Changes to a minibinder against a bacterial DUF3597 protein

Our target is a DUF3597 domain-containing protein from bacteria.

Target sequence: MPAAGSAAPASGSVDVGAILDAAVKKSGQALNWKTSIVDLIKALGLDSSLQHRKELAQELGYTGDINDSATMNVWLHKQVIQKLKDSGGKLPAGL

Starting binder sequence: LEELIRLLERAFDDLERVNRDAGGVLDDHVRSSRAKVRRYRRRVERYEREGASEEARRELRIRIGILLVKIMFLPVTYERLARRRRRRRRNQ

Folding the sequences together gives this model.
């Protein structure tokens, strides 16, 4: 019954990539949200500190070495991208 | 703008439900987000009724989109935020 009211072209077509590109452009900073979880969090106006990233990794189930921040950040970026896709966000190809 | 604000409102409703199911651990974030969602809804209605510059429309769209993605993020962190707020209290 709820699906019958969806006359719009695509309810899962939230263009998250365009939203983040626009946020970065508006900020005037050279943030690379496509490859950097730190820059992605900054583009959202959230706390991008190492401590917050460690906490986020624990919430998402990271089992690696949290002191290896480079590996943790790559994993985090992937998880966040996947969650955005799972929530119906559209992202650029290759992500 | 209307489609984007509707998505924000739907995402916010889901955040409210998650917060209630978790015992209200995100109450401050929900209240803050609700105020923004209502303010943005009123602005969208005003812009559509009275018109607005291209720059104003773009800025509002960015603000709505950022809040939307934040709201998608909050449930991921809510357990940790709740524990910290009970012990340490911090702005969020």
């Amino acid at each position: 019954m709820p699906a019958a009211g969806s006359a719009a072209p695509a309810s899962g077509s939230v263009d998250v990539g365009a939203i983040l590109d626009a946020a970065v452009k508006k900020s005037g900073q050279a943030l690379n949200w496509k490859t950097s979880i730190v820059d992605l969090i900054k583009a959202l106006g959230l706390d991008s500190s190492l401590q917050h990233r460690k906490e986020l990794a624990q919430e998402l189930g990271y089992t690696g070495d949290i002191n290896d921040s480079a590996t943790m950040n790559v994993w985090l970026h992937k998880q966040v991208i996947q969650k955005l896709k799972d929530s119906g966000g559209k992202l650029p190809a290759g992500l | 703008l209307e489609e984007l604000i509707r998505l924000l409102e739907r995402a916010f409703d889901d955040l409210e439900r998650v917060n209630r199911d978790a015992g209200g651990v995100l109450d401050d974030h929900v209240r803050s987000s609700r105020a923004k969602v209502r303010r943005y809804r009123r602005r969208v209605e005003r812009y559509e009724r009275e018109g607005a510059s291209e720059e104003a429309r773009r800025e509002l769209r960015i603000r709505i989109g950022i809040l939307l993605v934040k709201i998608m993020f909050l449930p991921v962190t809510y357990e940790r935020l709740a524990r910290r707020r009970r012990r340490r209290r911090r702005n969020q």

The structures we discuss, and the effect of each change on binding, are computed rather than measured.

Round 1. With the starting design as our reference, we change L to R at position 81, in the binder's third helix. This is expected to make little difference. The leucine has no steady contact with the target, while R81 makes a backbone hydrogen bond with target E59. A new contact need not bring a predicted gain, and the reference stays as it is.

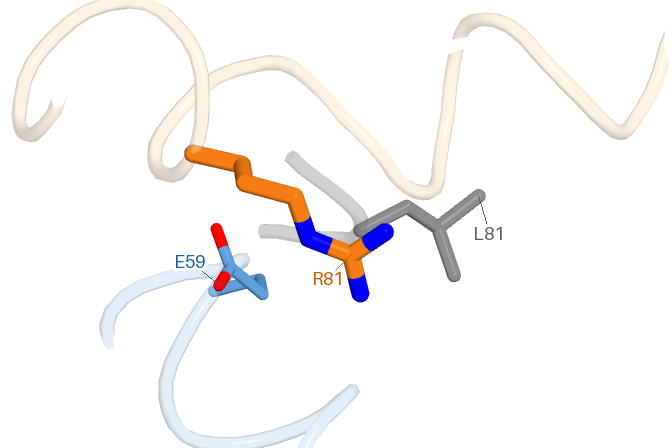
L to R at position 81 beside target E59, with the old binder laid onto the new pose, the old side chain gray, the new one orange and the target blue. In every panel, a dashed line is a polar contact in that particular model; only those that persist from model to model count as bonds in the text.

Round 2. Nearby in the same helix, we try E to D at position 79. Predicted binding stays about level. The side chain gets shorter and keeps its negative charge, and neither version holds on to the target, which probably explains the indifference. We keep E79.

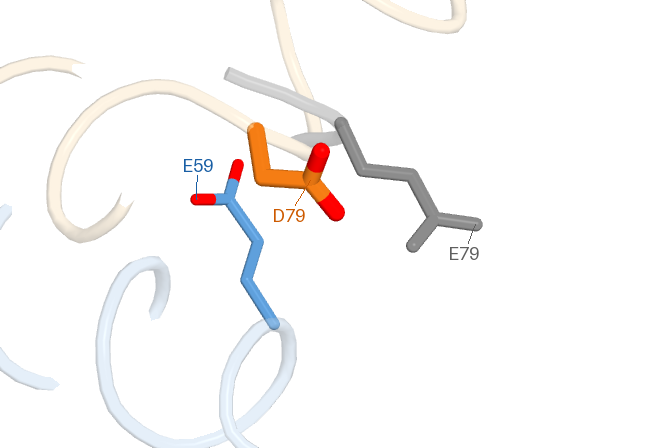
E to D at position 79 with target E59, the old binder laid onto the new pose.

Round 3. Three changes come together: L to K at position 7, in the first helix, V to I at position 76, and L to R at position 81. The set is expected to help. Where L7 only grazes target S11 and V14, K7 rests against target G12 and hydrogen bonds to the backbone of S13. The slightly larger I76 keeps valine's contact with target K83 and also reaches the hydrophobic L60. R81 just brushes target H52, E55 and E59. Since R81 alone was neutral, we might suspect position 7 or 76, but neither is tested separately. All three changes enter the new reference.

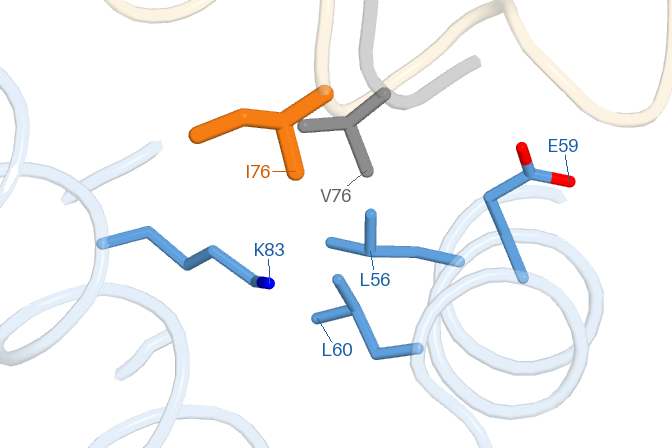
V to I at position 76, with target L56, E59, L60 and K83.

Round 4. Next is E to A at position 55, early in the third helix. It is expected neither to help nor to hurt. Glutamate and alanine both lack a lasting partner on the target, so this charge seems to matter little to the interface. The reference keeps E55.

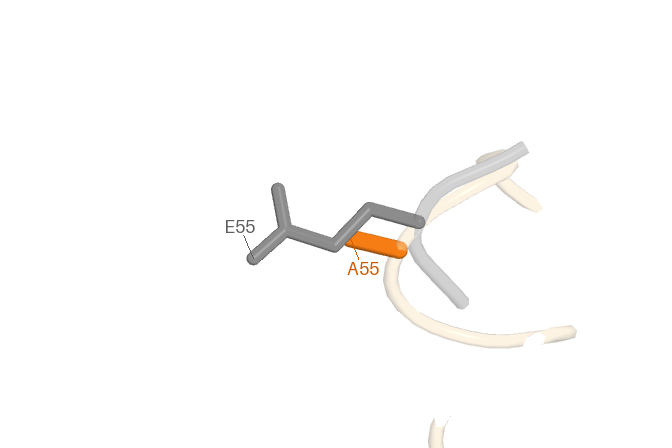
E to A at position 55, with no target residue close enough to draw.

Round 5. We change L to G at position 68, in the middle of the third helix. This is expected to hurt. L68 lies against V14, in a target loop, and with glycine the binder can no longer be placed on the target with confidence. Glycine removes the hydrophobic side chain and also tends to loosen a helix. Either could be responsible, and L68 stays.

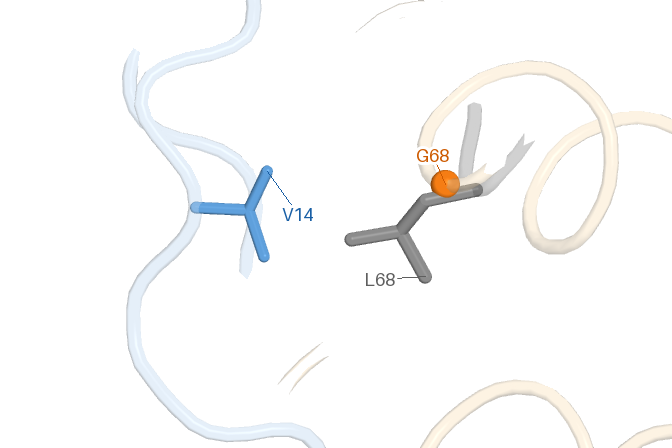
L to G at position 68, with target V14.

Round 6. Further along that helix comes F to V at position 73, which is expected to hurt binding. The phenylalanine ring spans target L44, L46 and V80. Valine keeps L44 and picks up L84, but gives up L46 and V80, and binder M72 loses touch with target S87. Valine is hydrophobic too, so the likely issue is reach: a small branched side chain covers less of this broad patch. We keep F73.

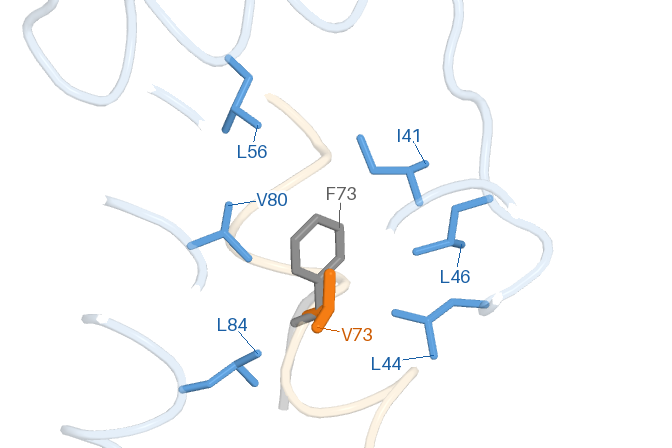
F to V at position 73, with target I41, L44, L46, L56, V80 and L84.

Round 7. Now take I to T at position 62, also in the third helix. The change is expected to help. Both side chains sit against target A22, so the contacts do not explain the gain. A smaller, more polar residue may suit this spot near the interface's edge, but that is a guess. T62 joins the reference.

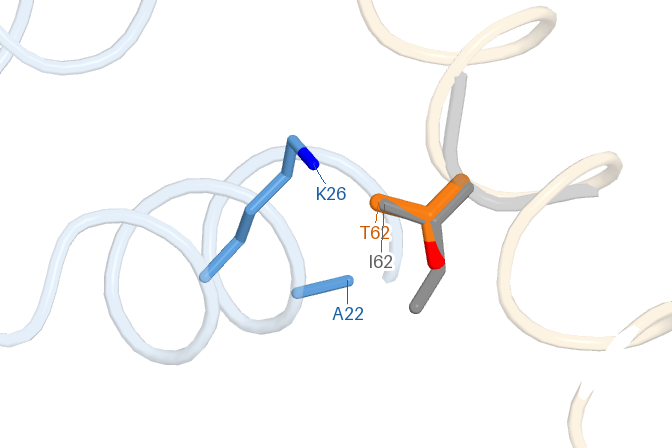
I to T at position 62, with target A22 and K26.

Round 8. We try V to Y at position 69. It is expected to hurt badly. V69 nestles among V16, I19 and L44, all hydrophobic residues on target helices, and the tyrosine variant has no reliable bound arrangement. The natural inference is that this pocket fits a compact side chain and has no room for a ring tipped with a polar hydroxyl. V69 remains.

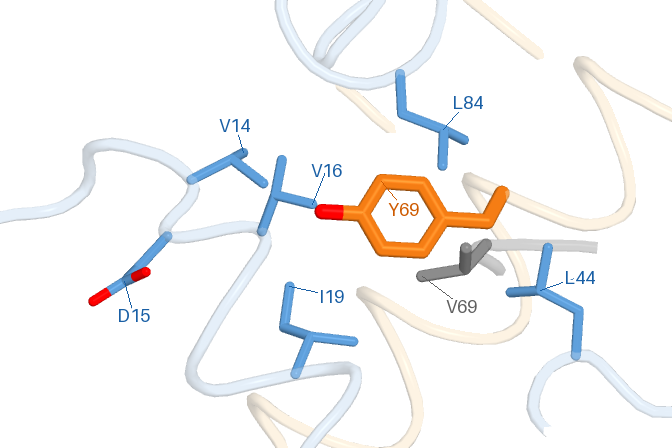
V to Y at position 69, with target V14, D15, V16, I19, L44 and L84.

Round 9. This round combines V to W at position 69, M to L at position 72, and R to N at position 80. Together they are expected to hurt a great deal. In the reference, V69 occupies its pocket, M72 touches target V14, L84 and S87, and R80 lies along target E55 and E59, with a backbone hydrogen bond to the latter. The variant's placement is too uncertain to read new contacts from. Crowding by tryptophan would fit the tyrosine result, though the other changes may share the blame. None is kept.

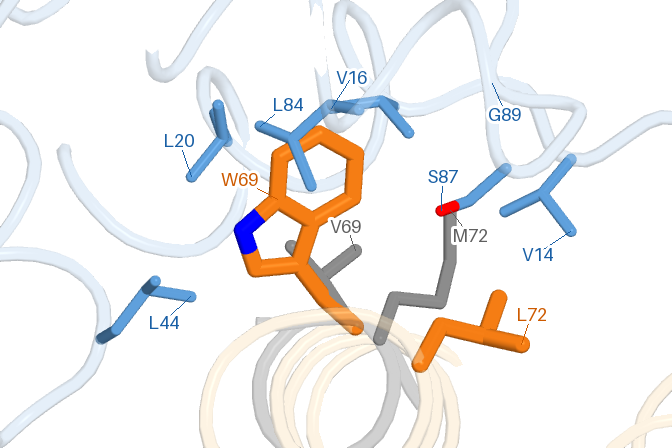
V to W at position 69 and M to L at position 72, laid onto the earlier design's pose, with target V14, V16, L20, L44, L84, S87 and G89.

Round 10. Near the start of the first helix, we change E to R at position 3. This is expected to hurt. Neither residue makes a steady contact with the target, so the contacts offer no explanation. One possibility is that positive charge is less welcome than negative at the amino end of a helix. The reference retains E3.

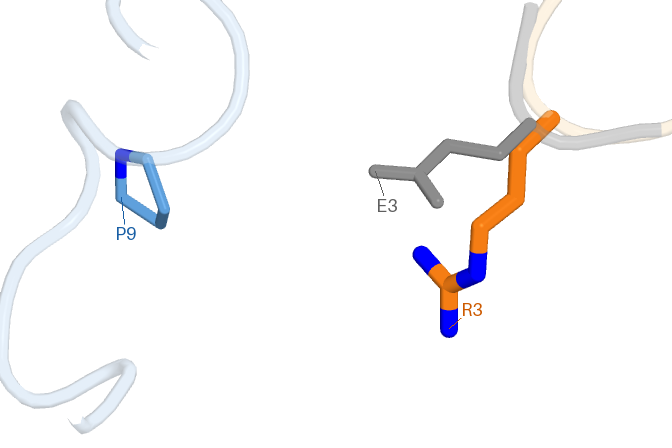
E to R at position 3, with target P9.

Round 11. In the second helix, K to T at position 36 is expected to leave binding much as it is. This position has no steady target partner before or after. Elsewhere, binder M72 adds a contact with target V16, without evident benefit. We stay with K36.

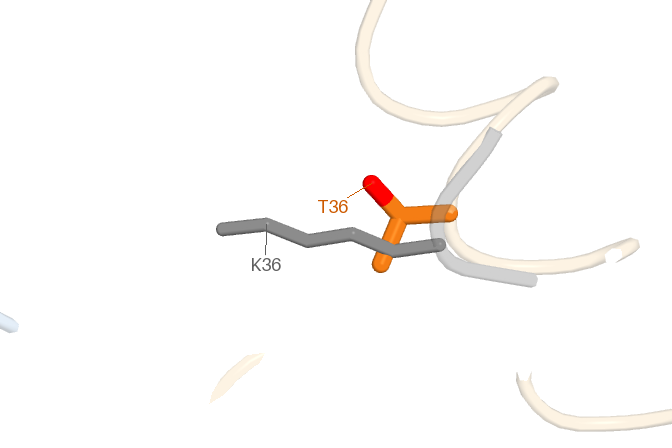
K to T at position 36, with no target residue near enough to show.

Round 12. Back on the third helix, we try M to W at position 72. The expected effect is roughly neutral. Tryptophan keeps methionine's contacts with target V14 and S87, loses L84, and adds V16, G88 and G89. Unlike position 69, this site appears able to accommodate a large ring, although touching more of the target brings no predicted advantage. M72 stays in the reference.

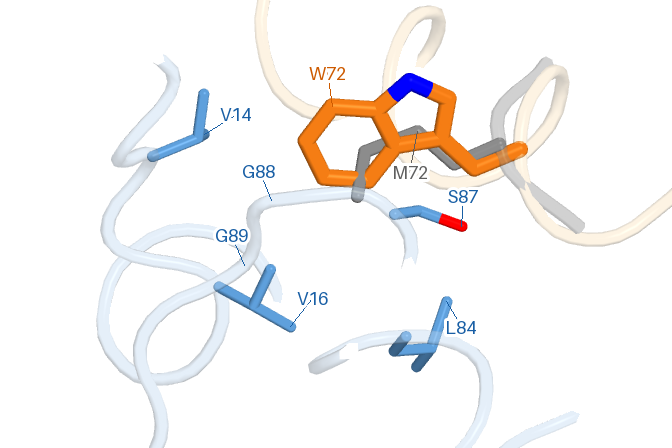
M to W at position 72, with target V14, V16, L84, S87, G88 and G89.

Round 13. Here the binder takes E to K at position 59, I to V at position 66, and I to R at position 76. The combination is expected to hurt severely. In the reference, binder E59 forms a salt bridge with target K26, I66 leans on target A23, and I76 meets target L60 and K83. No dependable pose emerges for the variant. Each change is a plausible culprit: K59 would face a like charge, V66 offers less hydrophobic surface, and R76 would bring positive charge beside a leucine and a lysine. We cannot separate them, and all are dropped.

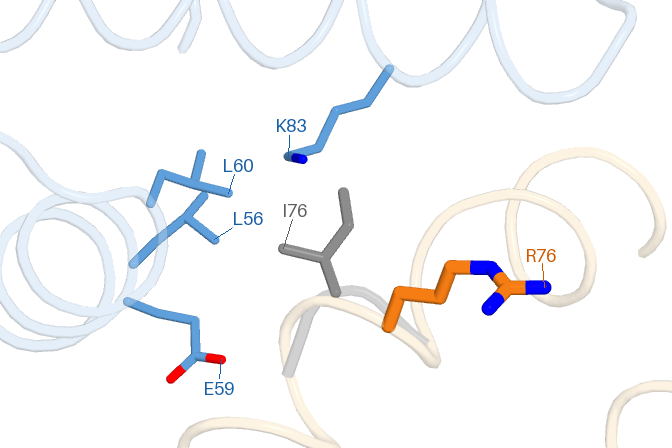
I to R at position 76, laid onto the earlier design's pose, with target L56, E59, L60 and K83.

Round 14. We combine K to R at position 7, E to D at position 59, and T to I at position 62. This set is expected to hurt. K7's hydrogen bond to the backbone of target S13 gives way to glancing contacts between R7 and target G12, S13 and V14. Binder D59 loses the salt bridge to target K26, perhaps because aspartate is too short. I62 still meets target A22, but it undoes the favorable change of round 7, so the lost polar contacts need not be the whole story. The reference is unchanged.

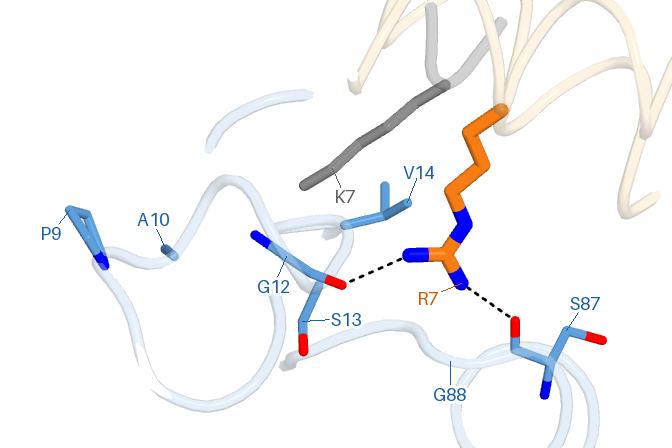
K to R at position 7, with target P9, A10, G12, S13, V14, S87 and G88.

Round 15. Along the third helix we make K to E at position 70, F to S at position 73, and I to K at position 76. These are expected to hurt greatly. Beforehand, K70 rests on target L46, F73 covers target L46, L56 and V80, and I76 touches target L60 and K83. Afterward, the binder has no convincing position on the target. Losing the ring and placing polar groups against a largely hydrophobic surface is a likely cause, though no single change is isolated. We carry none forward.

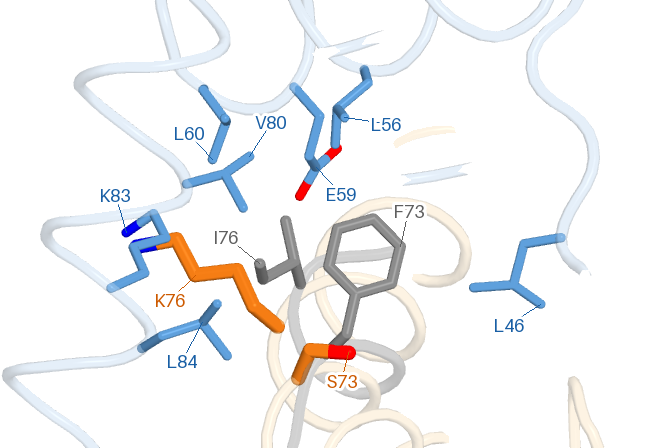
I to K at position 76 and F to S at position 73, laid onto the earlier design's pose, with target L46, L56, E59, L60, V80, K83 and L84.

Round 16. We change P to I at position 75, within the third helix. This is expected to help a great deal. Neither residue has a steady target contact, yet the interface shifts. Binder F73 gains target L40, while K7 and R80 gain hydrogen bonds to the backbones of target S11 and L60, respectively. Meanwhile M72 comes away from target S87, I76 from target L60, and R80 stops packing against target E59. Proline cannot donate a helical backbone hydrogen bond and often causes a bend, so replacing it may steady or reshape the helix that does most of the binding. I75 becomes part of the reference.

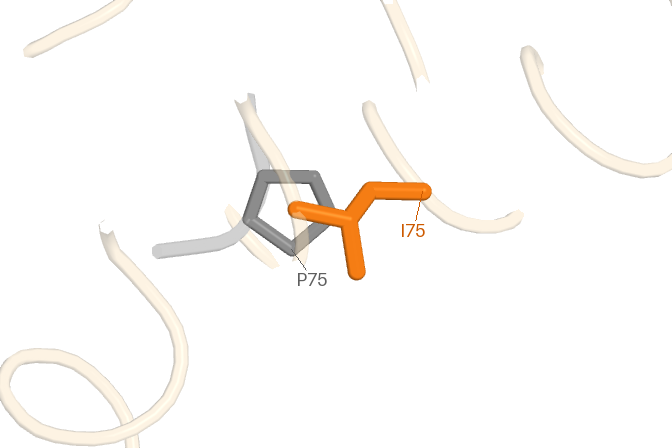
P to I at position 75, with no target residue close enough to draw.

Round 17. On the same helix, T to V at position 77 is expected to help. Threonine lies against target L56, and valine keeps that contact while also reaching target E59. Around it, F73 gains target L56, I76 gains target V80, and Y78 gains target E59. In exchange, F73 leaves target I41, L74 leaves target L46, and R80 loses its hydrogen bond to target L60. Valine has nearly threonine's shape, with a methyl in place of the hydroxyl, which probably makes it a better neighbor for leucine. We keep V77.

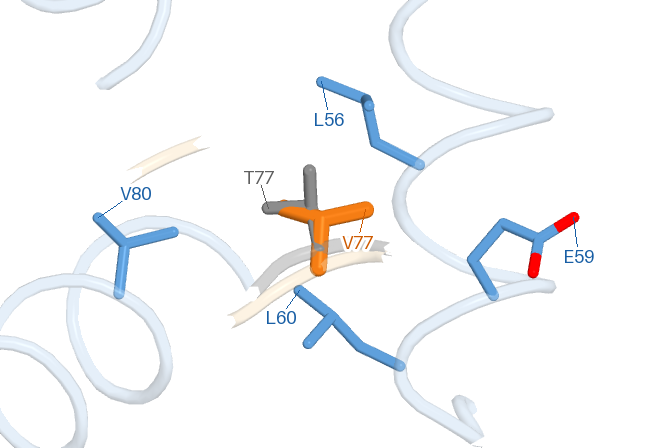
T to V at position 77, with target L56, E59, L60 and V80.

That reference is the best design overall. It differs from the start by K7, T62, I75, I76, V77 and R81, is predicted to bind far better, and has a confidently modelled interface.

Final binder sequence: LEELIRKLERAFDDLERVNRDAGGVLDDHVRSSRAKVRRYRRRVERYEREGASEEARRELRTRIGILLVKIMFLIIVYERRARRRRRRRRNQ

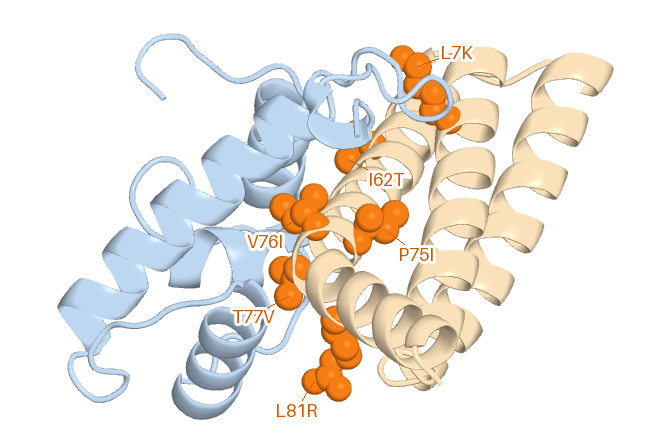
The whole final complex, with the target pale blue, the binder pale orange and the side chains that differ from the start as orange spheres.

So what does this target want? The predictions favor a binder whose third helix lays a hydrophobic face across it. That means leucine at position 68 against target V14, a compact valine at 69 among target V16, I19 and L44, and a broad phenylalanine at 73 over target L40, L44, L46, L56 and V80. Branched hydrophobic residues extend the face: I66 on target A23, I76 on target V80, K83 and L84, and V77 on target L56 and E59. Position 72 accepts methionine or tryptophan.

Around that core, the favored design pairs binder E59 with target K26, binder R81 with target E59, and binder K7 with the backbone of target S13, although none of these is shown to help on its own. The predictions also prefer threonine to isoleucine at position 62 and, strongly, isoleucine to proline at 75. They argue against glycine at 68, large rings at 69, a small side chain at 73 and arginine at 3. Less certainly, because those changes came in groups, they also discourage positive charge at 76 and replacing the binder's glutamate at 59.